Binding an exposed strand edge with a minibinder

An exposed strand edge poses a twofold chemical problem. Its backbone amides and carbonyls need hydrogen-bonding partners to replace water, while the mixed nonpolar and charged side chains around it need a surface that matches them in shape and polarity. Here the edge belonged to a gamma-butyrobetaine hydroxylase-like N-terminal domain-containing protein from Variovorax, and its partner was a 75-residue minibinder. All structures and binding effects described here were predicted by a model, and none is an experimental finding.

Target sequence: MAPESIVDHRARAALEFCWGDGERYLATYRMLRASCPCADCKVLRAAGGDGNAGDDVQLADIQPVGAYGVQFVFSDGHDRGIFPWGFLRGLLEGRVRSGMTP

Starting binder: DNNLPEIRFDAKKQIFYVREGGRWIRFTPRQIAEYLREPNPGDWKWVRIPGMWVKITPDRLTVFANGKRYELPIQ

A model of the two together, with the target as the first chain:
Amino acid sequence: MAPESIVDHRARAALEFCWGDGERYLATYRMLRASCPCADCKVLRAAGGDGNAGDDVQLADIQPVGAYGVQFVFSDGHDRGIFPWGFLRGLLEGRVRSGMTP
Amino acid sequence: DNNLPEIRFDAKKQIFYVREGGRWIRFTPRQIAEYLREPNPGDWKWVRIPGMWVKITPDRLTVFANGKRYELPIQ
């Protein structure tokens, strides 16, 4: 299910996602870039790489893809990754359960 | 903060309507930006509304509806 809002926090280099159940998640641009589910990034991760995520990657844009998910456009020119909403929610929940509590 | 009112966009007229008190009231792009909470300076915000996404920046709104993209200056 898609979130109700996505807020860009440029100074923190992060996006804040808010879902209708009241849950809020913060995700850095780097984490999102490193988690890109596109075919090239999946192959790289399967070979032991981290998807070429740089510490200073910036987010240039986001674009919804119908009801399916969201496409992130990163400063390194990578824009092939579409994050299905369920994949994105699961990714964010996994970080909370693994101790990303402030 | 999860009690957003119902908002509709008339693409032909490029007018927003917000439901308040059982009535539809016309809102300008500026009024919509103020209503949906302005982003911080240099930031943007995307809000999902049934039937559309609205992206809010300091100088404009971008509406994604019916497979189309509409750019509206905030005035």

At the start, the binder's fourth strand lay along the target's edge, with binder W44, W46 and R48 making backbone hydrogen bonds to target D8, I6 and E4, respectively. From the neighboring strands, binder W53 rested against target P3, P64 and W85, binder K55 formed a salt bridge with target D61, and binder F64 met target P64. Each design was made by editing the best binder so far, the incumbent, and was compared with it.

The first design, V47->N/R48->H, underperformed in silico. Binder V47 had only grazed target E4 and S5, whereas R48 had lain against target A2 and E4 and hydrogen-bonded to the backbone of A2 and P3. The edited binder could not be placed reliably, so its contacts were unknown. Losing arginine's reach may have mattered, as may exchanging a good strand former, valine, for asparagine.

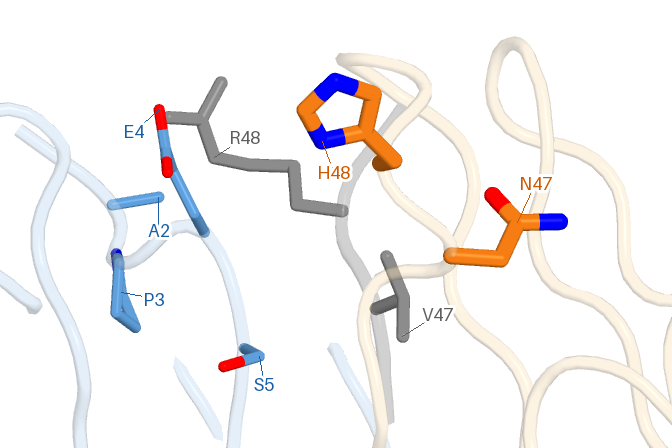
V47->N/R48->H laid onto the earlier pose, with old side chains in gray, new ones in orange and target A2, P3, E4 and S5 in blue. The close-ups each come from a single predicted structure, whose polar contacts are dashed; some don't hold up in repeat predictions, and the text doesn't count them.

K45->G/F64->A was also disfavored by the calculation. Binder K45 had leaned on target V7, and binder F64 on target P64, but the new design had no dependable placement. Both edits removed nonpolar surface, and glycine tends to loosen a strand, so either could have been responsible.

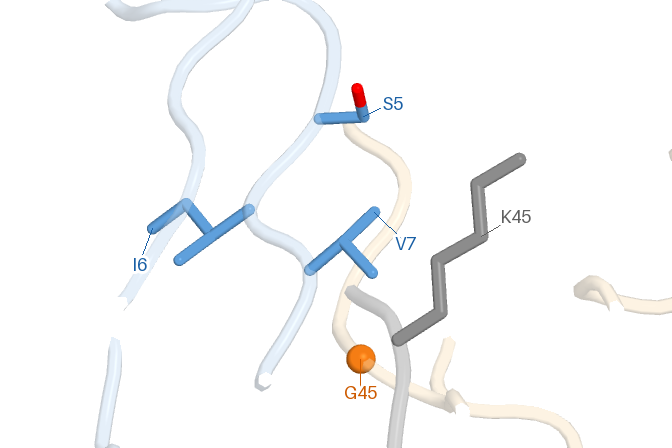
K45->G beside target S5, I6 and V7.

D43->R was expected to give a weaker binder. In the loop before the fourth strand, the aspartate had touched target D8 and hydrogen-bonded to the backbone of target R10. Arginine instead lay against target H9 and bonded to it, while binder E38 and W44 picked up target V7 and I6, respectively. These gains apparently did not repay the loss of the original loop contacts, and the starting design remained the incumbent.

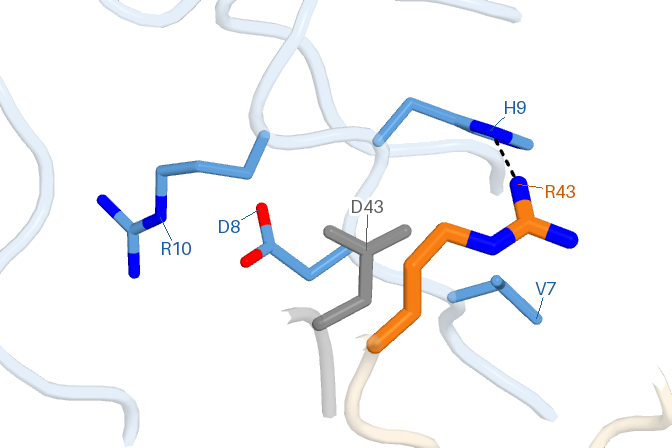
D43->R near target V7, D8, H9 and R10.

K45->V/P50->G outperformed in silico and became the incumbent. Valine kept the contact with target V7, and binder loop position 50 had no lasting contact before or after. Nearby, binder W44 gained contact with target I6, and binder W46 with target I6 and V70. Valine's preference for strands or a more flexible loop may have let the strand settle differently, but the pairing left the credit unassigned.

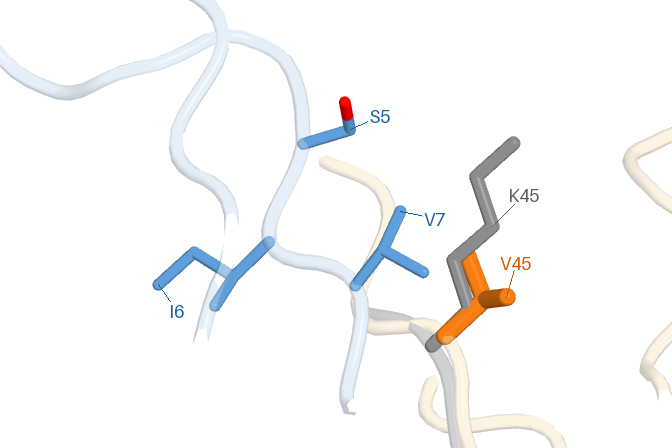
K45->V alongside target S5, I6 and V7.

W44->A/W46->L/R69->K was favored by the calculation, and all three edits were carried forward. Binder W44 had spread over target I6, D8, L15, L59 and I62; alanine retained only the backbone bond to D8. At binder position 46, leucine kept the backbone bond to target I6 and the contacts with I6, I62 and P64, but gave up Q63, V70 and W85. Binder R69 had formed a salt bridge with target D61, whereas lysine merely brushed target Q63.

In exchange, binder W53 reached target I6 and binder F64 reached target Q63, although binder D43 stopped resting on target D8. Removing bulk may have let the sheet sit more comfortably. No single edit could be credited, but broad side-chain coverage was evidently no guarantee of a better prediction.

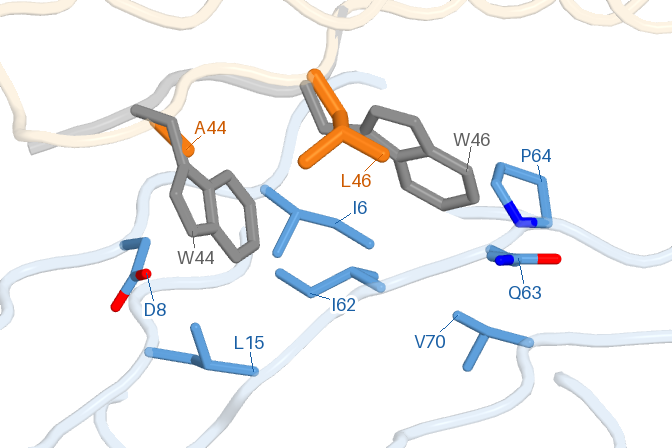
W44->A/W46->L among target I6, D8, L15, I62, Q63, P64 and V70.

L46->S underperformed the new incumbent in silico. Serine preserved the backbone bond to target I6 but lost leucine's side-chain contacts with target I6, I62 and P64. This lone edit suggested that a small polar group left that hydrophobic patch poorly covered, even with the strand still paired.

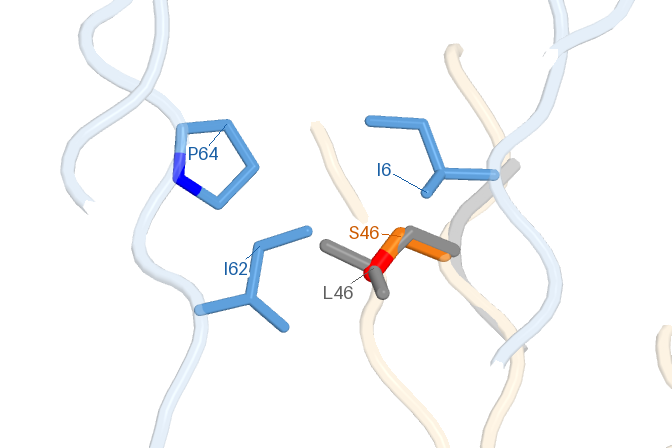
L46->S facing target I6, I62 and P64.

V45->K, which restored the original lysine, was expected to make a stronger binder and became the incumbent. Both residues lay against target V7, as lysine can through its hydrocarbon stem. The contacts changed at binder D43, which now rested on target D8 and H9 instead of R10 and lost a backbone bond to D8. The earlier gain from K45->V/P50->G may therefore have come from the glycine, or the preference at position 45 may have shifted once the flanking tryptophans were gone.

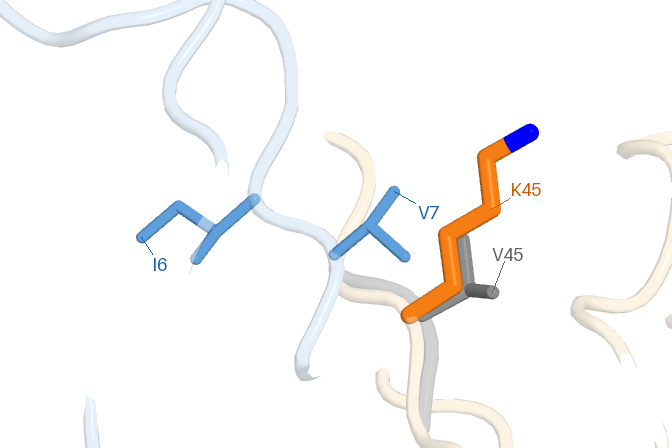
V45->K next to target I6 and V7.

L46->H was strongly disfavored by the calculation. Histidine held the backbone bond to target I6, but its side chain met only target I62, leaving I6 and P64. The salt bridge from binder K55 to target D61 also disappeared. A rigid, polar ring probably fitted this nonpolar patch badly and disturbed its neighbors too.

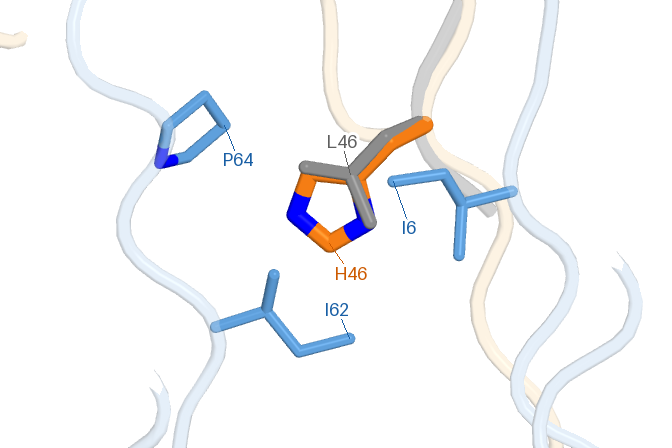
L46->H with target I6, I62 and P64.

With K55->M, the design was expected to be a weaker binder. Methionine resembles lysine in length but carries no charge, and it only skimmed target D61 and I62 where lysine had made a salt bridge to D61. Binder D43 also lost touch with target H9. The simplest inference was that the positive charge mattered here.

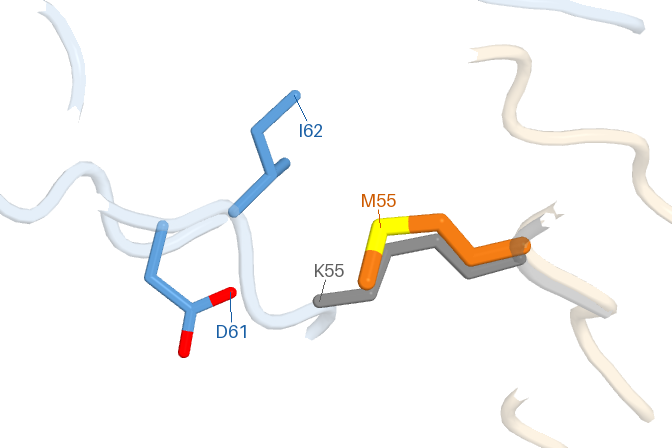
K55->M near target D61 and I62.

V47->M/R48->N underperformed in silico. Methionine, like valine, made only glancing contact with target E4 and S5. Asparagine kept the backbone pairing and contact with target E4 but lost arginine's hydrogen bonds to target A2 and P3, and binder K45 slipped off target V7. The shorter side chain at 48 was a plausible cause, though an effect of methionine could not be excluded.

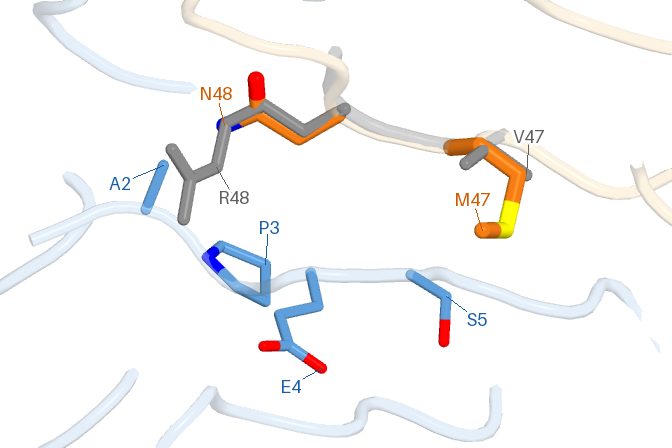
V47->M/R48->N along target A2, P3, E4 and S5.

D43->N/L46->W was expected to give a much weaker binder. Locally, little changed: asparagine kept target D8 and the bond to the R10 backbone while losing H9, and tryptophan met the same target residues as leucine. Farther away, binder K55 lost its salt bridge to target D61, and binder F64 left target P64. The large ring may have pushed the neighboring strands aside. That remained uncertain, since asparagine came with it and the starting design had accommodated both W46 and those contacts.

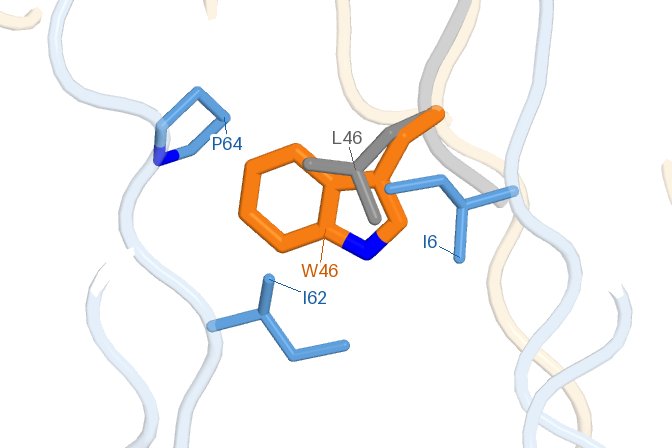
L46->W against target I6, I62 and P64.

K45->R underperformed by a wide margin in silico, despite preserving the charge. Arginine only grazed target I6 and V7, where lysine had rested on V7, and binder D43 lost target H9. The broad guanidinium group may have been harder to seat, but these modest changes did not explain the size of the drop.

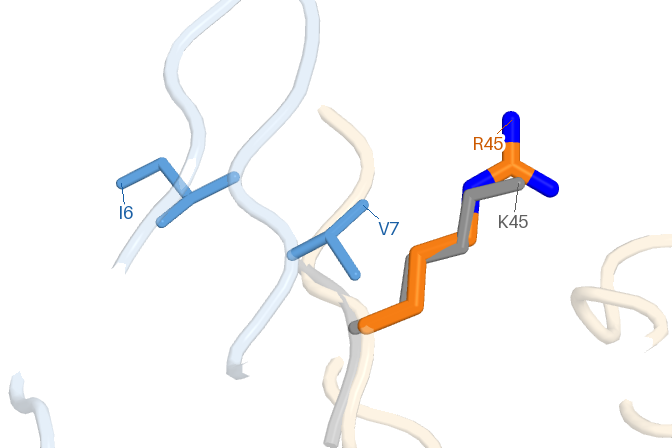
K45->R beside target I6 and V7.

R48->L/F64->Y was disfavored by the calculation. Leucine stayed paired with target E4, but its side chain could not hydrogen-bond to target A2 and P3. Tyrosine kept target P64 and lost Q63, while binder E38 gained target V7. Either edit could have hurt, although the result again fitted a preference for a long hydrogen-bond donor at binder position 48.

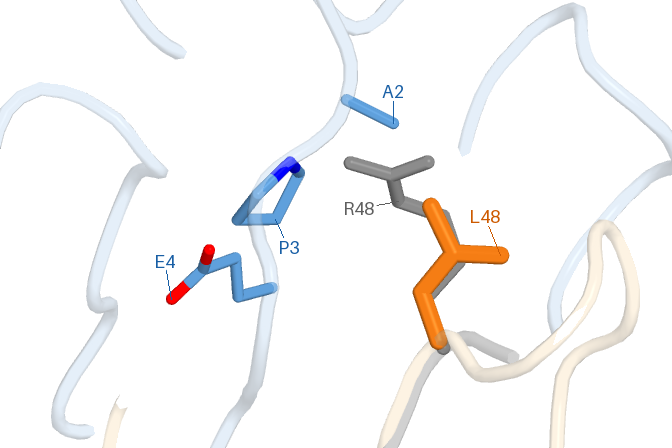
R48->L near target A2, P3 and E4.

G42->F was expected to produce a weaker binder. The loop glycine had hardly met target R10, and phenylalanine found a new contact on target V7. Its neighbor, binder D43, shifted from target D8 and H9 onto R10 and regained the backbone bond to D8, reversing the changes seen with V45->K. Glycine may have allowed a loop shape worth more than the added nonpolar contact.

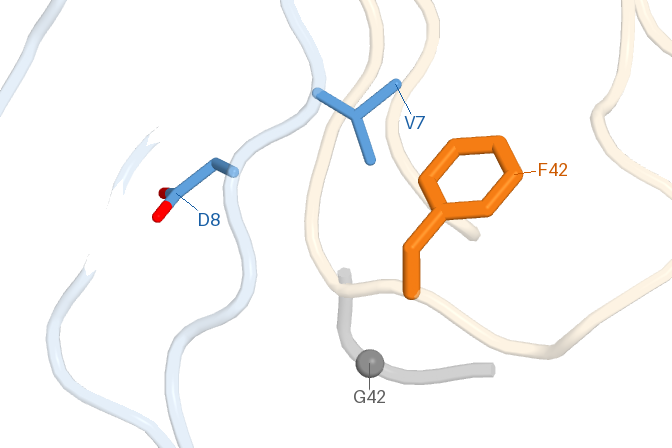
G42->F near target V7 and D8, with the old binder laid onto the new pose.

D1->S outperformed in silico and became the incumbent. The aspartate at the binder's amino terminus had made no consistent contact, whereas serine formed a hydrogen bond through its backbone to target E4. Removing a negative charge may have eased the approach to that glutamate. Nothing showed that the serine hydroxyl itself was needed.

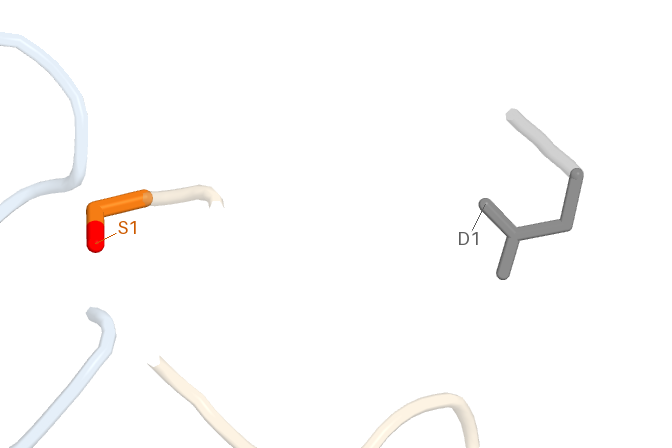
D1->S with the old binder laid onto the new pose and no target residue near enough to be drawn.

E38->P/K69->R came out about level in the calculation, so the incumbent stayed. Neither residue at binder position 38 held a steady contact. Arginine restored the salt bridge from position 69 to target D61 and binder P39 gained target V7, but binder W53 lost target I6. The gains and losses may simply have cancelled.

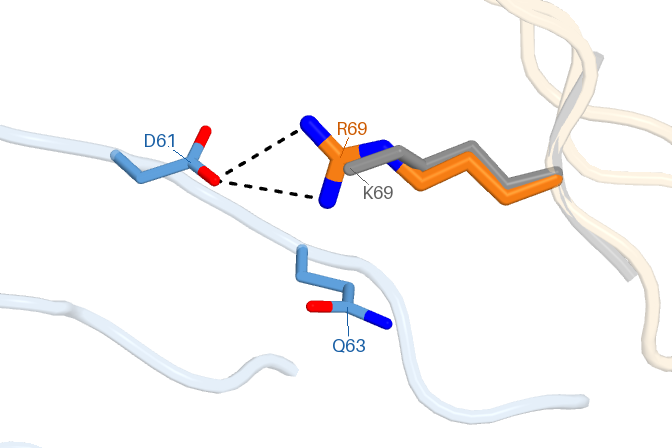
K69->R, from E38->P/K69->R, with target D61 and Q63.

M52->V/K69->R was heavily disfavored by the calculation. Arginine again bridged to target D61, and binder position 52 had no persistent target contact with either side chain. However, binder R48 lost its hold on target A2 and P3. Because K69->R had been tolerated alongside E38->P, suspicion fell on the branched valine, which may have altered the binder's fifth strand and indirectly moved R48. The valine was not tested alone.

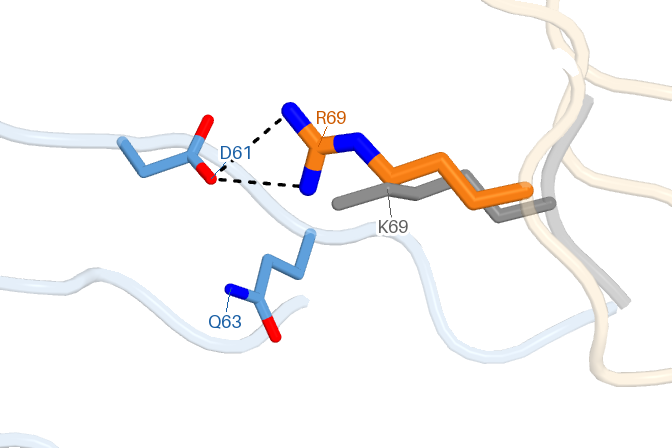
K69->R, from M52->V/K69->R, with target D61 and Q63.

D43->E/L46->F/R48->Q underperformed in silico. Glutamate traded target D8 and the R10 backbone for contact with V7 and a hydrogen bond to H9. Phenylalanine kept target I6 and I62 but missed P64, and glutamine retained only the backbone pairing with target E4. Binder K55 also lost its bridge to target D61, and binder F64 lost target Q63. The blame could not be divided, though each position echoed an earlier loss.

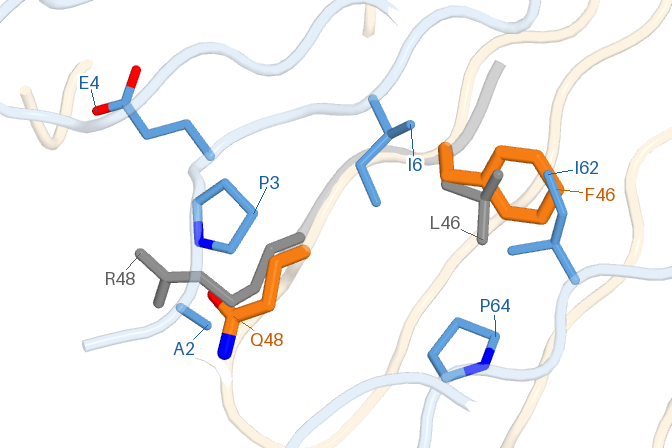
L46->F/R48->Q with target A2, P3, E4, I6, I62 and P64.

The best design overall was the incumbent established by D1->S. It carried D1->S/W44->A/W46->L/P50->G/R69->K relative to the start and was expected to be a much stronger binder, with a confidently predicted interface.

Final binder: SNNLPEIRFDAKKQIFYVREGGRWIRFTPRQIAEYLREPNPGDAKLVRIGGMWVKITPDRLTVFANGKKYELPIQ

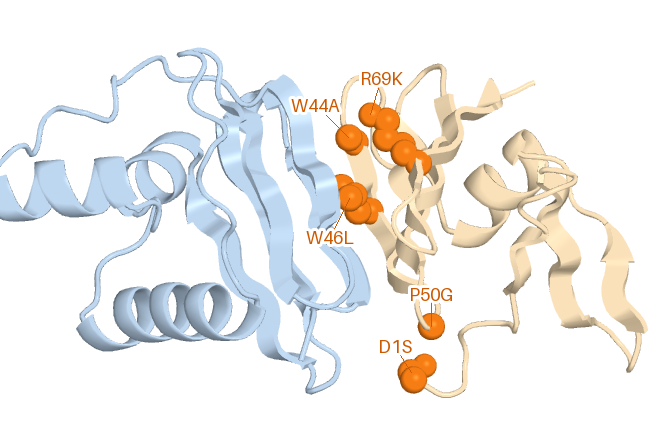
The whole final complex, with the target in pale blue, the binder in pale orange and side chains that differ from the start as orange spheres.

Against this target, the predictions favored a strand paired through binder positions 44, 46 and 48 to the backbone of target D8, I6 and E4. Alanine sufficed at 44. Position 46 did best with leucine, a medium aliphatic side chain covering target I6, I62 and P64. Arginine was preferred at 48, where it reached the backbone of target A2 and P3, although it was only ever replaced alongside other edits.

Around that strand, the predictions favored lysine at binder position 45 against target V7, lysine at 55 opposite target D61, and a glycine and aspartate at 42 and 43 to meet target D8, H9 and R10. Binder W53 and F64 supplied aromatic cover around target P64, and an uncharged side chain at the binder's first position suited the neighborhood of target E4. The calculations disfavored designs with polar or aromatic replacements for binder L46, arginine at 43 or 45, a bulky ring at 42, or an uncharged residue at 55. They also gave no reward for a new contact when it came with the loss of the arginine's hold on target A2 and P3.